# Nanobody variants against a DUF2250 domain-containing protein

Target, a DUF2250 domain-containing protein: MLWCSWSPSTGRGAAVARLGREELEALRRLRSLISELTPEEHKVFSYIWDNISVGELLFEKDMVHIHGIRKPYLVAMRLRERGLIERGEGCYNLARWLRRLRMKVGRFEELLRVLERPLATL

Starting nanobody (VHH): EVQLVESGGGLVQPGRSLTLSCAASGFVHILAWMGWYRQAPGKQRELVAAIQGLEKTYADSVKGRFTISRDNAKNSIYLQMNSLRPEDTALYYCARRRRTESGGSYLVWGQGTQVTVSS

Structure prediction before any mutation:
Amino acid sequence: MLWCSWSPSTGRGAAVARLGREELEALRRLRSLISELTPEEHKVFSYIWDNISVGELLFEKDMVHIHGIRKPYLVAMRLRERGLIERGEGCYNLARWLRRLRMKVGRFEELLRVLERPLATL
Amino acid sequence: EVQLVESGGGLVQPGRSLTLSCAASGFVHILAWMGWYRQAPGKQRELVAAIQGLEKTYADSVKGRFTISRDNAKNSIYLQMNSLRPEDTALYYCARRRRTESGGSYLVWGQGTQVTVSS
Repeated sequence: MLWCSWSPSTGRGAAVARLGREELEALRRLRSLISELTPEEHKVFSYIWDNISVGELLFEKDMVHIHGIRKPYLVAMRLRERGLIERGEGCYNLARWLRRLRMKVGRFEELLRVLERPLATL
Repeated sequence: EVQLVESGGGLVQPGRSLTLSCAASGFVHILAWMGWYRQAPGKQRELVAAIQGLEKTYADSVKGRFTISRDNAKNSIYLQMNSLRPEDTALYYCARRRRTESGGSYLVWGQGTQVTVSS
């Protein structure tokens, strides 16, 4: 398997007040897309968000054995159709348009806290 | 397709309280937009309250008296209606916003539950 080399900078917690127009637009779009996710899609997206880039073999192992998802590649393909992830050579990556947002917001737990609040307060 | 079922309506005296419930037949994401509408006889259906995540919005006529809430474990939203008035008499509908692949949106409706406030 070929390795994926996509590795953006670490995000910052509690830096919501420093979001620009581009990040706020991304948050609005992301909230709309996330609101339509199934439970399996939610779990897989949270995993890829946190890891940013993950090899397909590790992904399959983790999704099946830790999360009980029978066909993780099908879930990943639905997330790709939604524009939330991209498929690389032997890997899954967080979609490029989410990269800056991921760097500023941090892990998925923080993203959910941000998305739960009125976006006008950011 | 997820279905919405309202309950908790009834006949009550002015000044009393009711709690409406709306149960979804399946999973509804915690960030999905959901709301309560009402329609009195001869009037258009109007938004009463909505919730998306922690964001809550209310019609001016019910602010301070009604509270919307969500229980994600039960796939349900609620409308606590305090200090009920005769003008709150209406058929109350639960609604959920869905998105189309083209980026448009539409509402999925429940069948409604009747609230009647009368002496």

The site centered on a helical stretch of the target running from Arg31 to His42, with a short loop at Leu37 and Thr38, and took in a second segment around Glu116. In the starting design, the binder's CDR1 reached both segments, CDR2 met target Arg31, Glu116 and Pro118, and CDR3 lay against target Ser32 and Glu36. Numbering is sequential along each chain and follows no antibody scheme.

Nothing here was measured: all structures and outcomes are computed predictions. In each trial, a script made a mutation in the current lead, the best design so far, and the variant was compared with that lead.

## Contacts along target Arg31 to His42

Trial 1 made A32Y in CDR1, where Ala32 only grazed target Ser35. Our calculations indicated that the mutation strongly disfavored complex formation. The variant could not be placed reliably on the target, so there were no new contacts to read. The position may simply lack room for an aromatic ring.

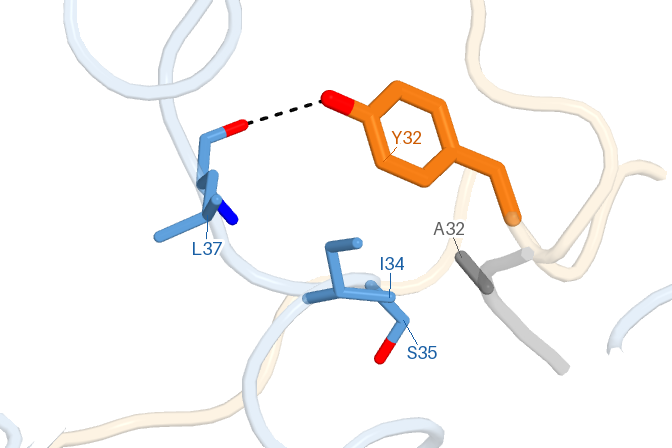
A32Y beside target Ile34, Ser35 and Leu37, with the old side chain in gray, the new one in orange and target residues in blue. Here and below, any dashes link polar atoms that lie close in one sampled model; the text follows the consensus of the predictions, so the two can differ.

Trial 2 introduced Q52K in CDR2, replacing a glutamine that rested against target Arg31. In this variant, predicted recognition of the target was far poorer, and no dependable binding mode emerged. A positive charge placed next to an arginine could have been repelled.

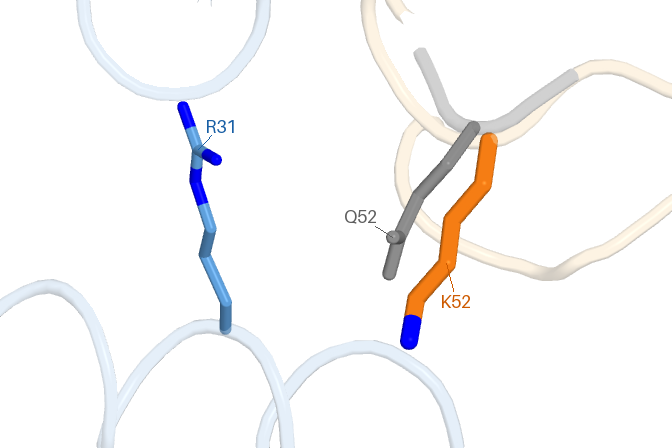
Q52K shown with target Arg31.

Trial 3 tested R98S in CDR3, where Arg98 formed a salt bridge with target Glu36. Relative to the current lead, the mutation weakened the modelled association. Ser98 hardly reached the glutamate, and the neighboring binder Arg99 lost its backbone hydrogen bond to the same residue. The salt bridge probably both attracted the target and helped hold this part of the loop in place.

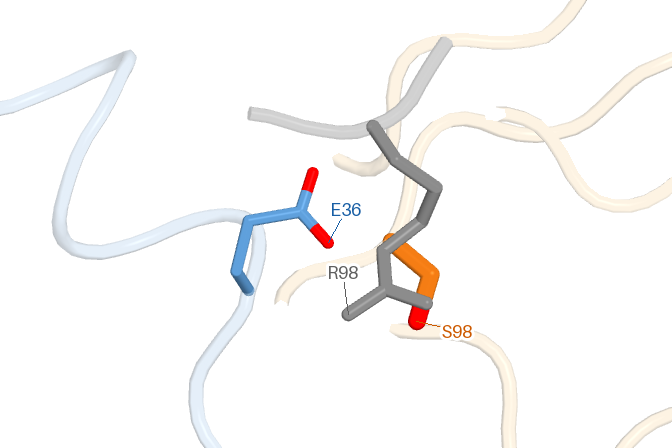
R98S shown with target Glu36.

Trial 4 made Q52W, again replacing the glutamine that lay against target Arg31. The calculations indicated that tryptophan heavily disfavored complex formation, and the binder's placement became uncertain. Tryptophan can stack on arginine and carries no charge, so repulsion cannot explain both results at this position. A need for glutamine's particular size and neutral amide would fit both.

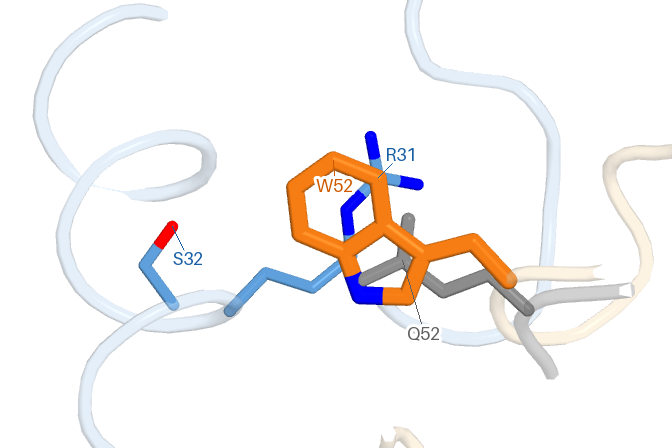
Q52W beside target Arg31 and Ser32.

Trial 5 introduced L31N in CDR1. Binder Leu31 was nestled among target Arg31, Ile34, Ser35, Leu115 and Glu116, spanning both segments of the site. Computed recognition was much poorer in this variant, which gave no trustworthy model of the complex. A shorter, polar side chain would likely fill this partly hydrophobic patch badly and pay a cost for shedding water.

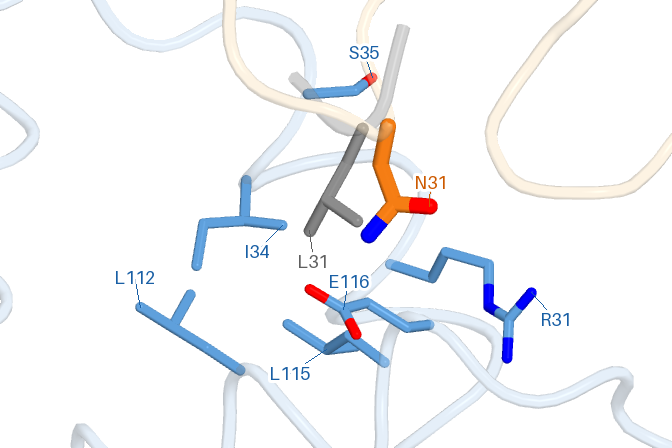
L31N among target Arg31, Ile34, Ser35, Leu112, Leu115 and Glu116.

Trial 6 tested H29T, also in CDR1. His29 donated or accepted hydrogen bonds at the backbone of target Ile34 and at target His42, while lying against Ile34, Ser35 and Leu37. Relative to the current lead, still the starting design, the mutation greatly weakened the predicted association. No clear bound arrangement was found. Threonine can form hydrogen bonds, but it is probably too short to span the partners that the imidazole ring reached.

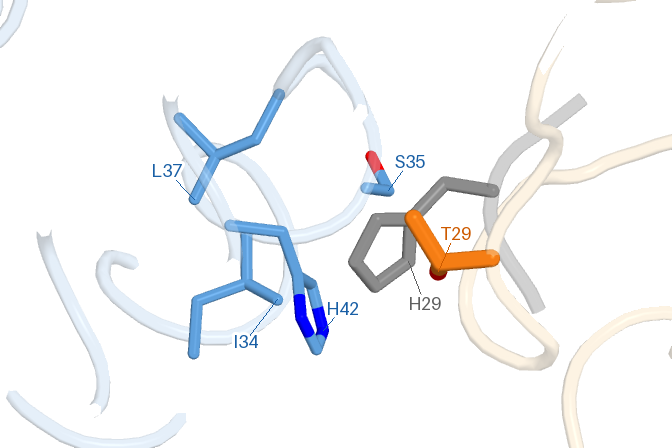
H29T with target Ile34, Ser35, Leu37 and His42.

## CDR3 and the CDR2 contact with target Glu116

Trial 7 made R99V in CDR3. Arg99 formed a hydrogen bond with target Ser32, leaned on target Glu36 and made a backbone hydrogen bond to that glutamate. Our calculations indicated that R99V favored complex formation, and the variant became the current lead. Val99 kept the backbone bond and sat against both residues, although the hydrogen bond to Ser32 was gone. The gain may have come from removing a long, flexible, charged side chain that was costly to confine.

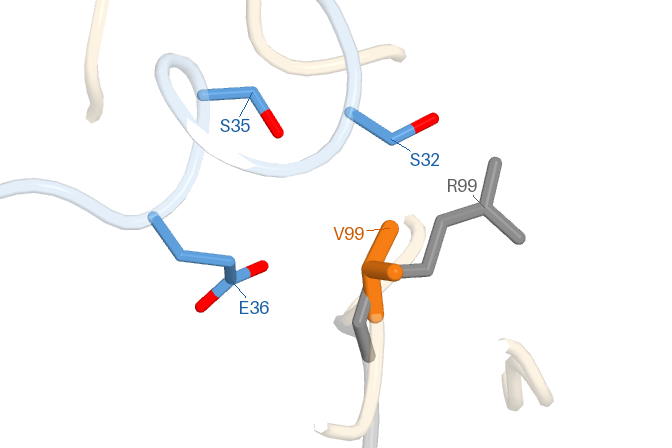
R99V beside target Ser32, Ser35 and Glu36.

Trial 8 introduced L54Y in CDR2, where Leu54 touched target Glu116 and shared a backbone-to-backbone hydrogen bond with it. In the L54Y variant, predicted recognition was poorer. Tyr54 retained both interactions, so the contacts did not explain the decline. The rigid ring may have been harder to accommodate.

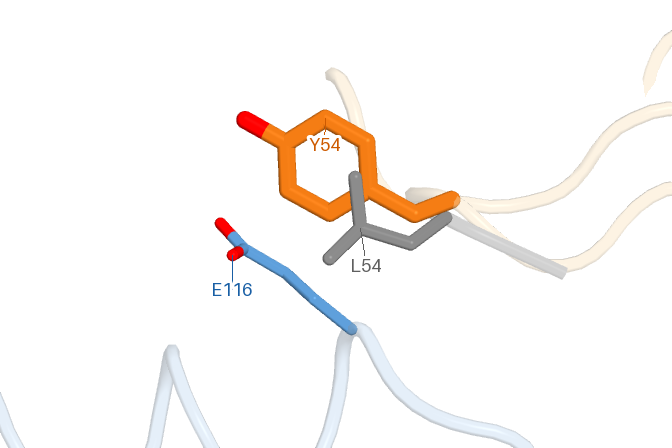
L54Y shown with target Glu116.

Trial 9 tested E101L in CDR3, where Glu101 made only glancing contact with target Glu81 and Arg82. Relative to the current lead, the mutation strengthened the computed association, and it was carried forward with R99V. Leu101 settled against both target residues, while binder Val99 lost its packing against target Glu36. Leucine plausibly suited the nonpolar stems of these charged side chains, and it may also have relieved repulsion from Glu81.

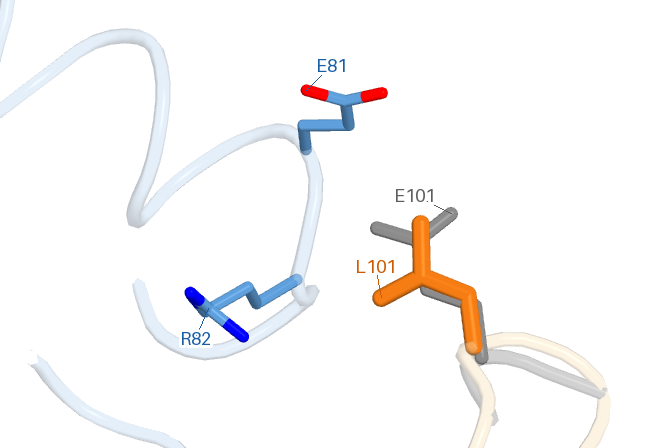
E101L beside target Glu81 and Arg82.

Trial 10 made V99S. At this point Val99 lay against target Ser32 and held the backbone hydrogen bond to target Glu36. The calculations indicated that the mutation was roughly neutral toward complex formation, and valine stayed. Ser99 made the same contacts, which suggested that the earlier gain owed more to losing arginine than to valine's hydrophobicity.

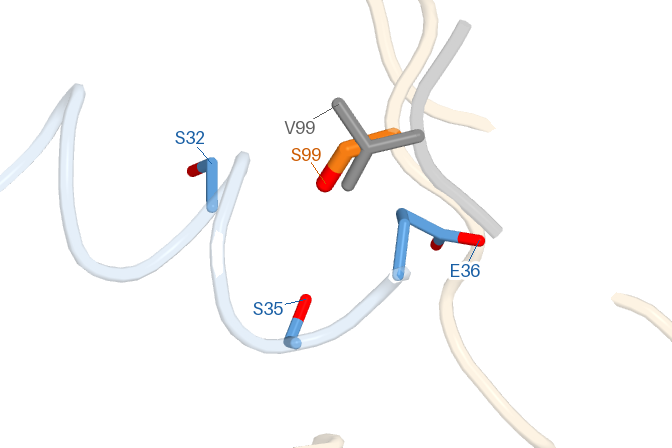
V99S beside target Ser32, Ser35 and Glu36.

Trial 11 introduced L54K, replacing the leucine that contacted target Glu116 and paired with its backbone. Modelled recognition was essentially intact in this variant, and the current lead kept leucine. Lys54 preserved those interactions and added a salt bridge to Glu116. An ion pair often does little more than repay the cost of displacing water from its charges, which may be why this one brought no clear benefit.

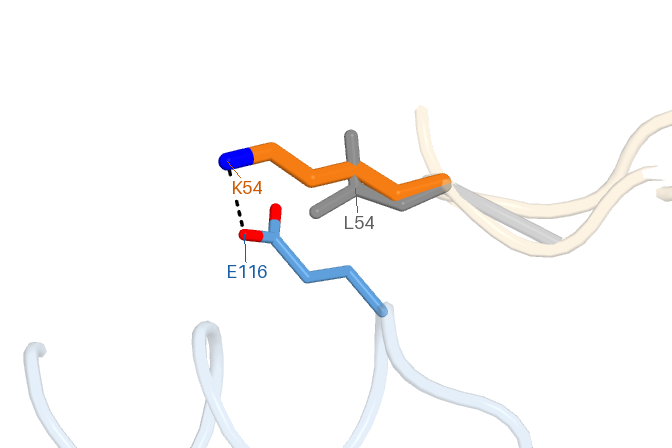
L54K shown with target Glu116.

Trial 12 tested V99Y, putting a large ring in place of the valine that touched target Ser32 and made a backbone bond to Glu36. Relative to the current lead, the mutation did not appreciably alter the predicted association and was not kept. Tyr99 reproduced valine's contacts. With valine, serine and tyrosine all comparable, the backbone bond appeared to matter more here than side-chain size.

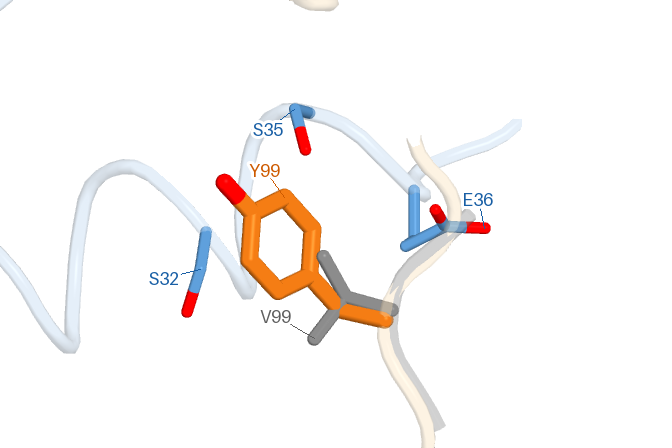
V99Y beside target Ser32, Ser35 and Glu36.

## CDR1 and CDR2 across the two target segments

Trial 13 made I30L in CDR1, where Ile30 had no consistent contact with the target. Our calculations indicated that the swap was about neutral toward complex formation, so it was not adopted. Leu30 did reach target Glu116, but a nonpolar contact with that residue apparently added little.

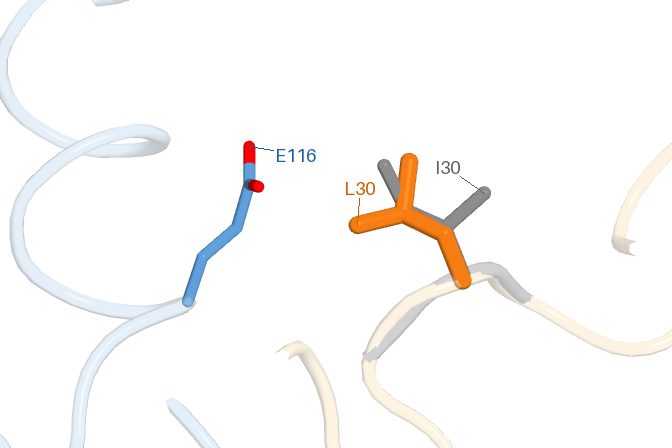
I30L shown with target Glu116.

Trial 14 introduced L31H at the leucine that had bridged target Arg31, Ile34 and Ser35 on one side and Leu115 and Glu116 on the other. In this variant, predicted recognition was far poorer, and the complex could not be modelled with confidence. Asparagine and histidine differ in size and shape but are both polar, which pointed to a need for a well-fitting hydrophobic side chain.

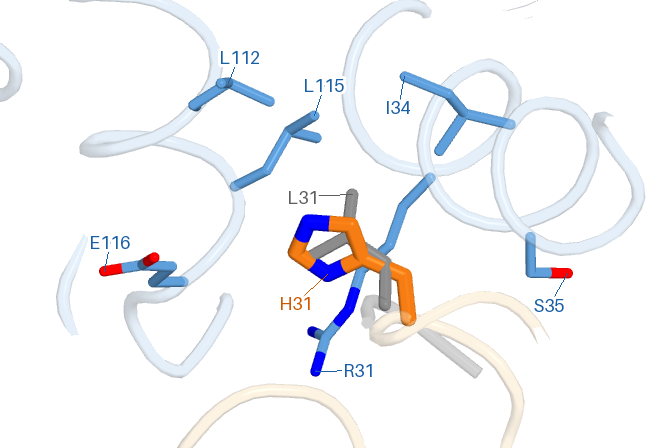
L31H among target Arg31, Ile34, Ser35, Leu112, Leu115 and Glu116.

Trial 15 tested H29G, removing the ring that hydrogen-bonded to target His42 and the Ile34 backbone and rested on Ile34, Ser35 and Leu37. Relative to the current lead, the mutation sharply weakened the computed association. Gly29 kept no stable contact, and binder Arg98 lost its packing against target Glu36. That change in another loop suggested that His29 helped seat the binder as a whole.

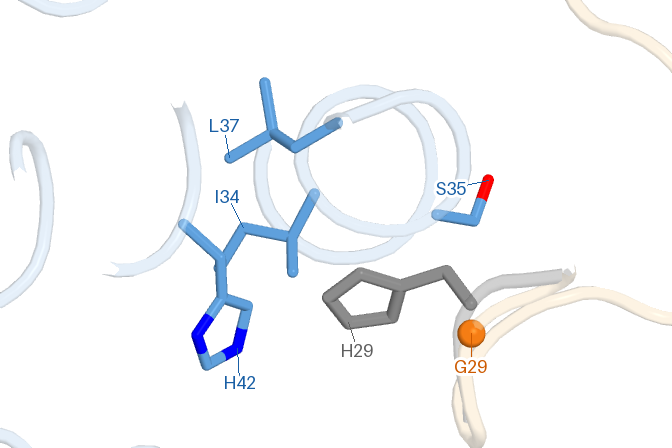
H29G with target Ile34, Ser35, Leu37 and His42.

Trial 16 made E55L in CDR2, where Glu55 formed a salt bridge with target Arg31 and touched target Pro118. The calculations indicated that the mutation was close to neutral toward complex formation, and glutamate was retained. Leu55 lost the salt bridge and only brushed target Glu116 and Pro118. This ion pair therefore seemed to contribute less than the one between binder Arg98 and target Glu36.

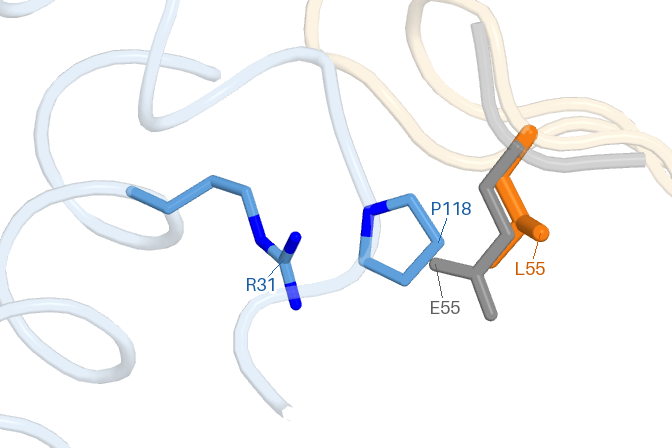
E55L beside target Arg31 and Pro118.

Trial 17 introduced I30Y, replacing the CDR1 isoleucine that made no lasting target contact. In the I30Y variant, predicted recognition was better, and the mutation joined R99V/E101L in the current lead. Tyr30 lay against target Glu116 and formed a hydrogen bond with it. Since leucine had touched the same residue without benefit, the hydrogen bond, perhaps helped by the broader ring, was the likely source of the gain.

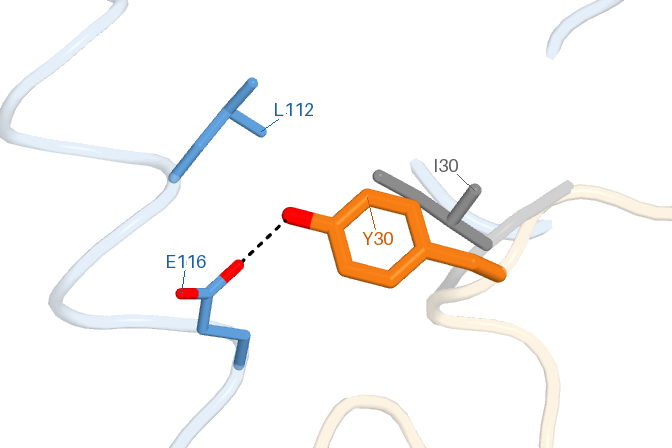
I30Y beside target Leu112 and Glu116.

Trial 18 tested H29T in this new background, where His29 contacted target Ile34 and Ser35 and hydrogen-bonded to target His42. Relative to the current lead, the mutation greatly weakened the modelled association. Thr29 touched only Ser35, while binder Phe27 lost its contact with target Thr38 and binder Leu31 lost its contact with target Ser35. The histidine probably positioned its CDR1 neighbors, and the gains elsewhere did not make up for its loss.

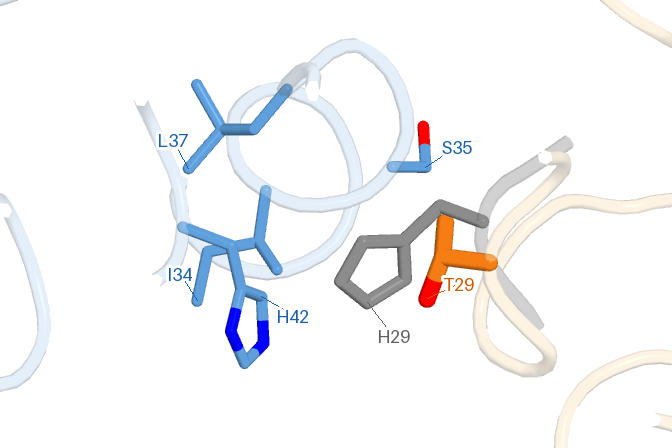
H29T beside target Ile34, Ser35, Leu37 and His42.

## The whole interface

The best design overall was I30Y/R99V/E101L. It ranked far above the starting design in the predictions, and its interface was modelled with confidence.

Final sequence: EVQLVESGGGLVQPGRSLTLSCAASGFVHYLAWMGWYRQAPGKQRELVAAIQGLEKTYADSVKGRFTISRDNAKNSIYLQMNSLRPEDTALYYCARRRVTLSGGSYLVWGQGTQVTVSS

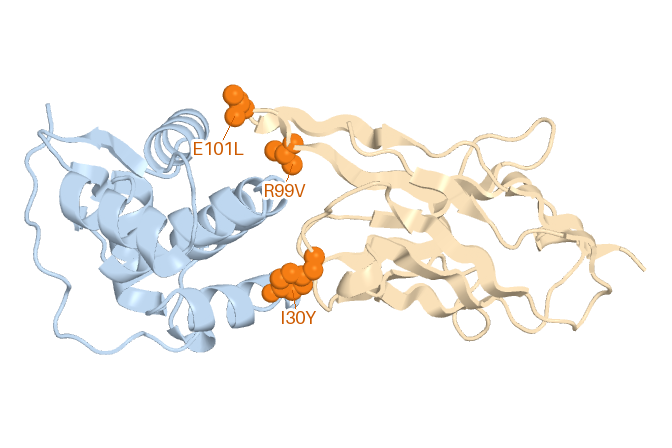
The whole final complex, with the target in pale blue, the binder in pale orange and the side chains changed by I30Y/R99V/E101L as orange spheres.

The predictions favored a binder anchored by CDR1, with histidine at position 29 to reach target Ile34, Ser35 and His42, and leucine at 31 to sit between target Ser35, Leu115 and Glu116. They also favored glutamine at 52 against target Arg31 and arginine at 98 paired with target Glu36. In the final model, binder Arg96 formed another salt bridge to Glu36, and binder Phe27 covered target Thr38 and Pro39, but neither position was varied.

Around that core, the calculations preferred tyrosine at binder position 30, able to hydrogen-bond to target Glu116, and nonpolar leucine at 101 against target Glu81 and Arg82. Binder positions 54 and 99 kept their backbone hydrogen bonds in every substitution tried there and allowed some choice: leucine or lysine at 54, and valine, serine or tyrosine at 99. Position 55 accepted glutamate or leucine, so a salt bridge alone was a poor guide to predicted binding.

The predictions argued most strongly against threonine or glycine at binder position 29, polar residues at 31, a bulky ring at 32, and lysine or tryptophan at 52. They also favored avoiding serine at 98, tyrosine at 54, arginine at 99 and glutamate at 101.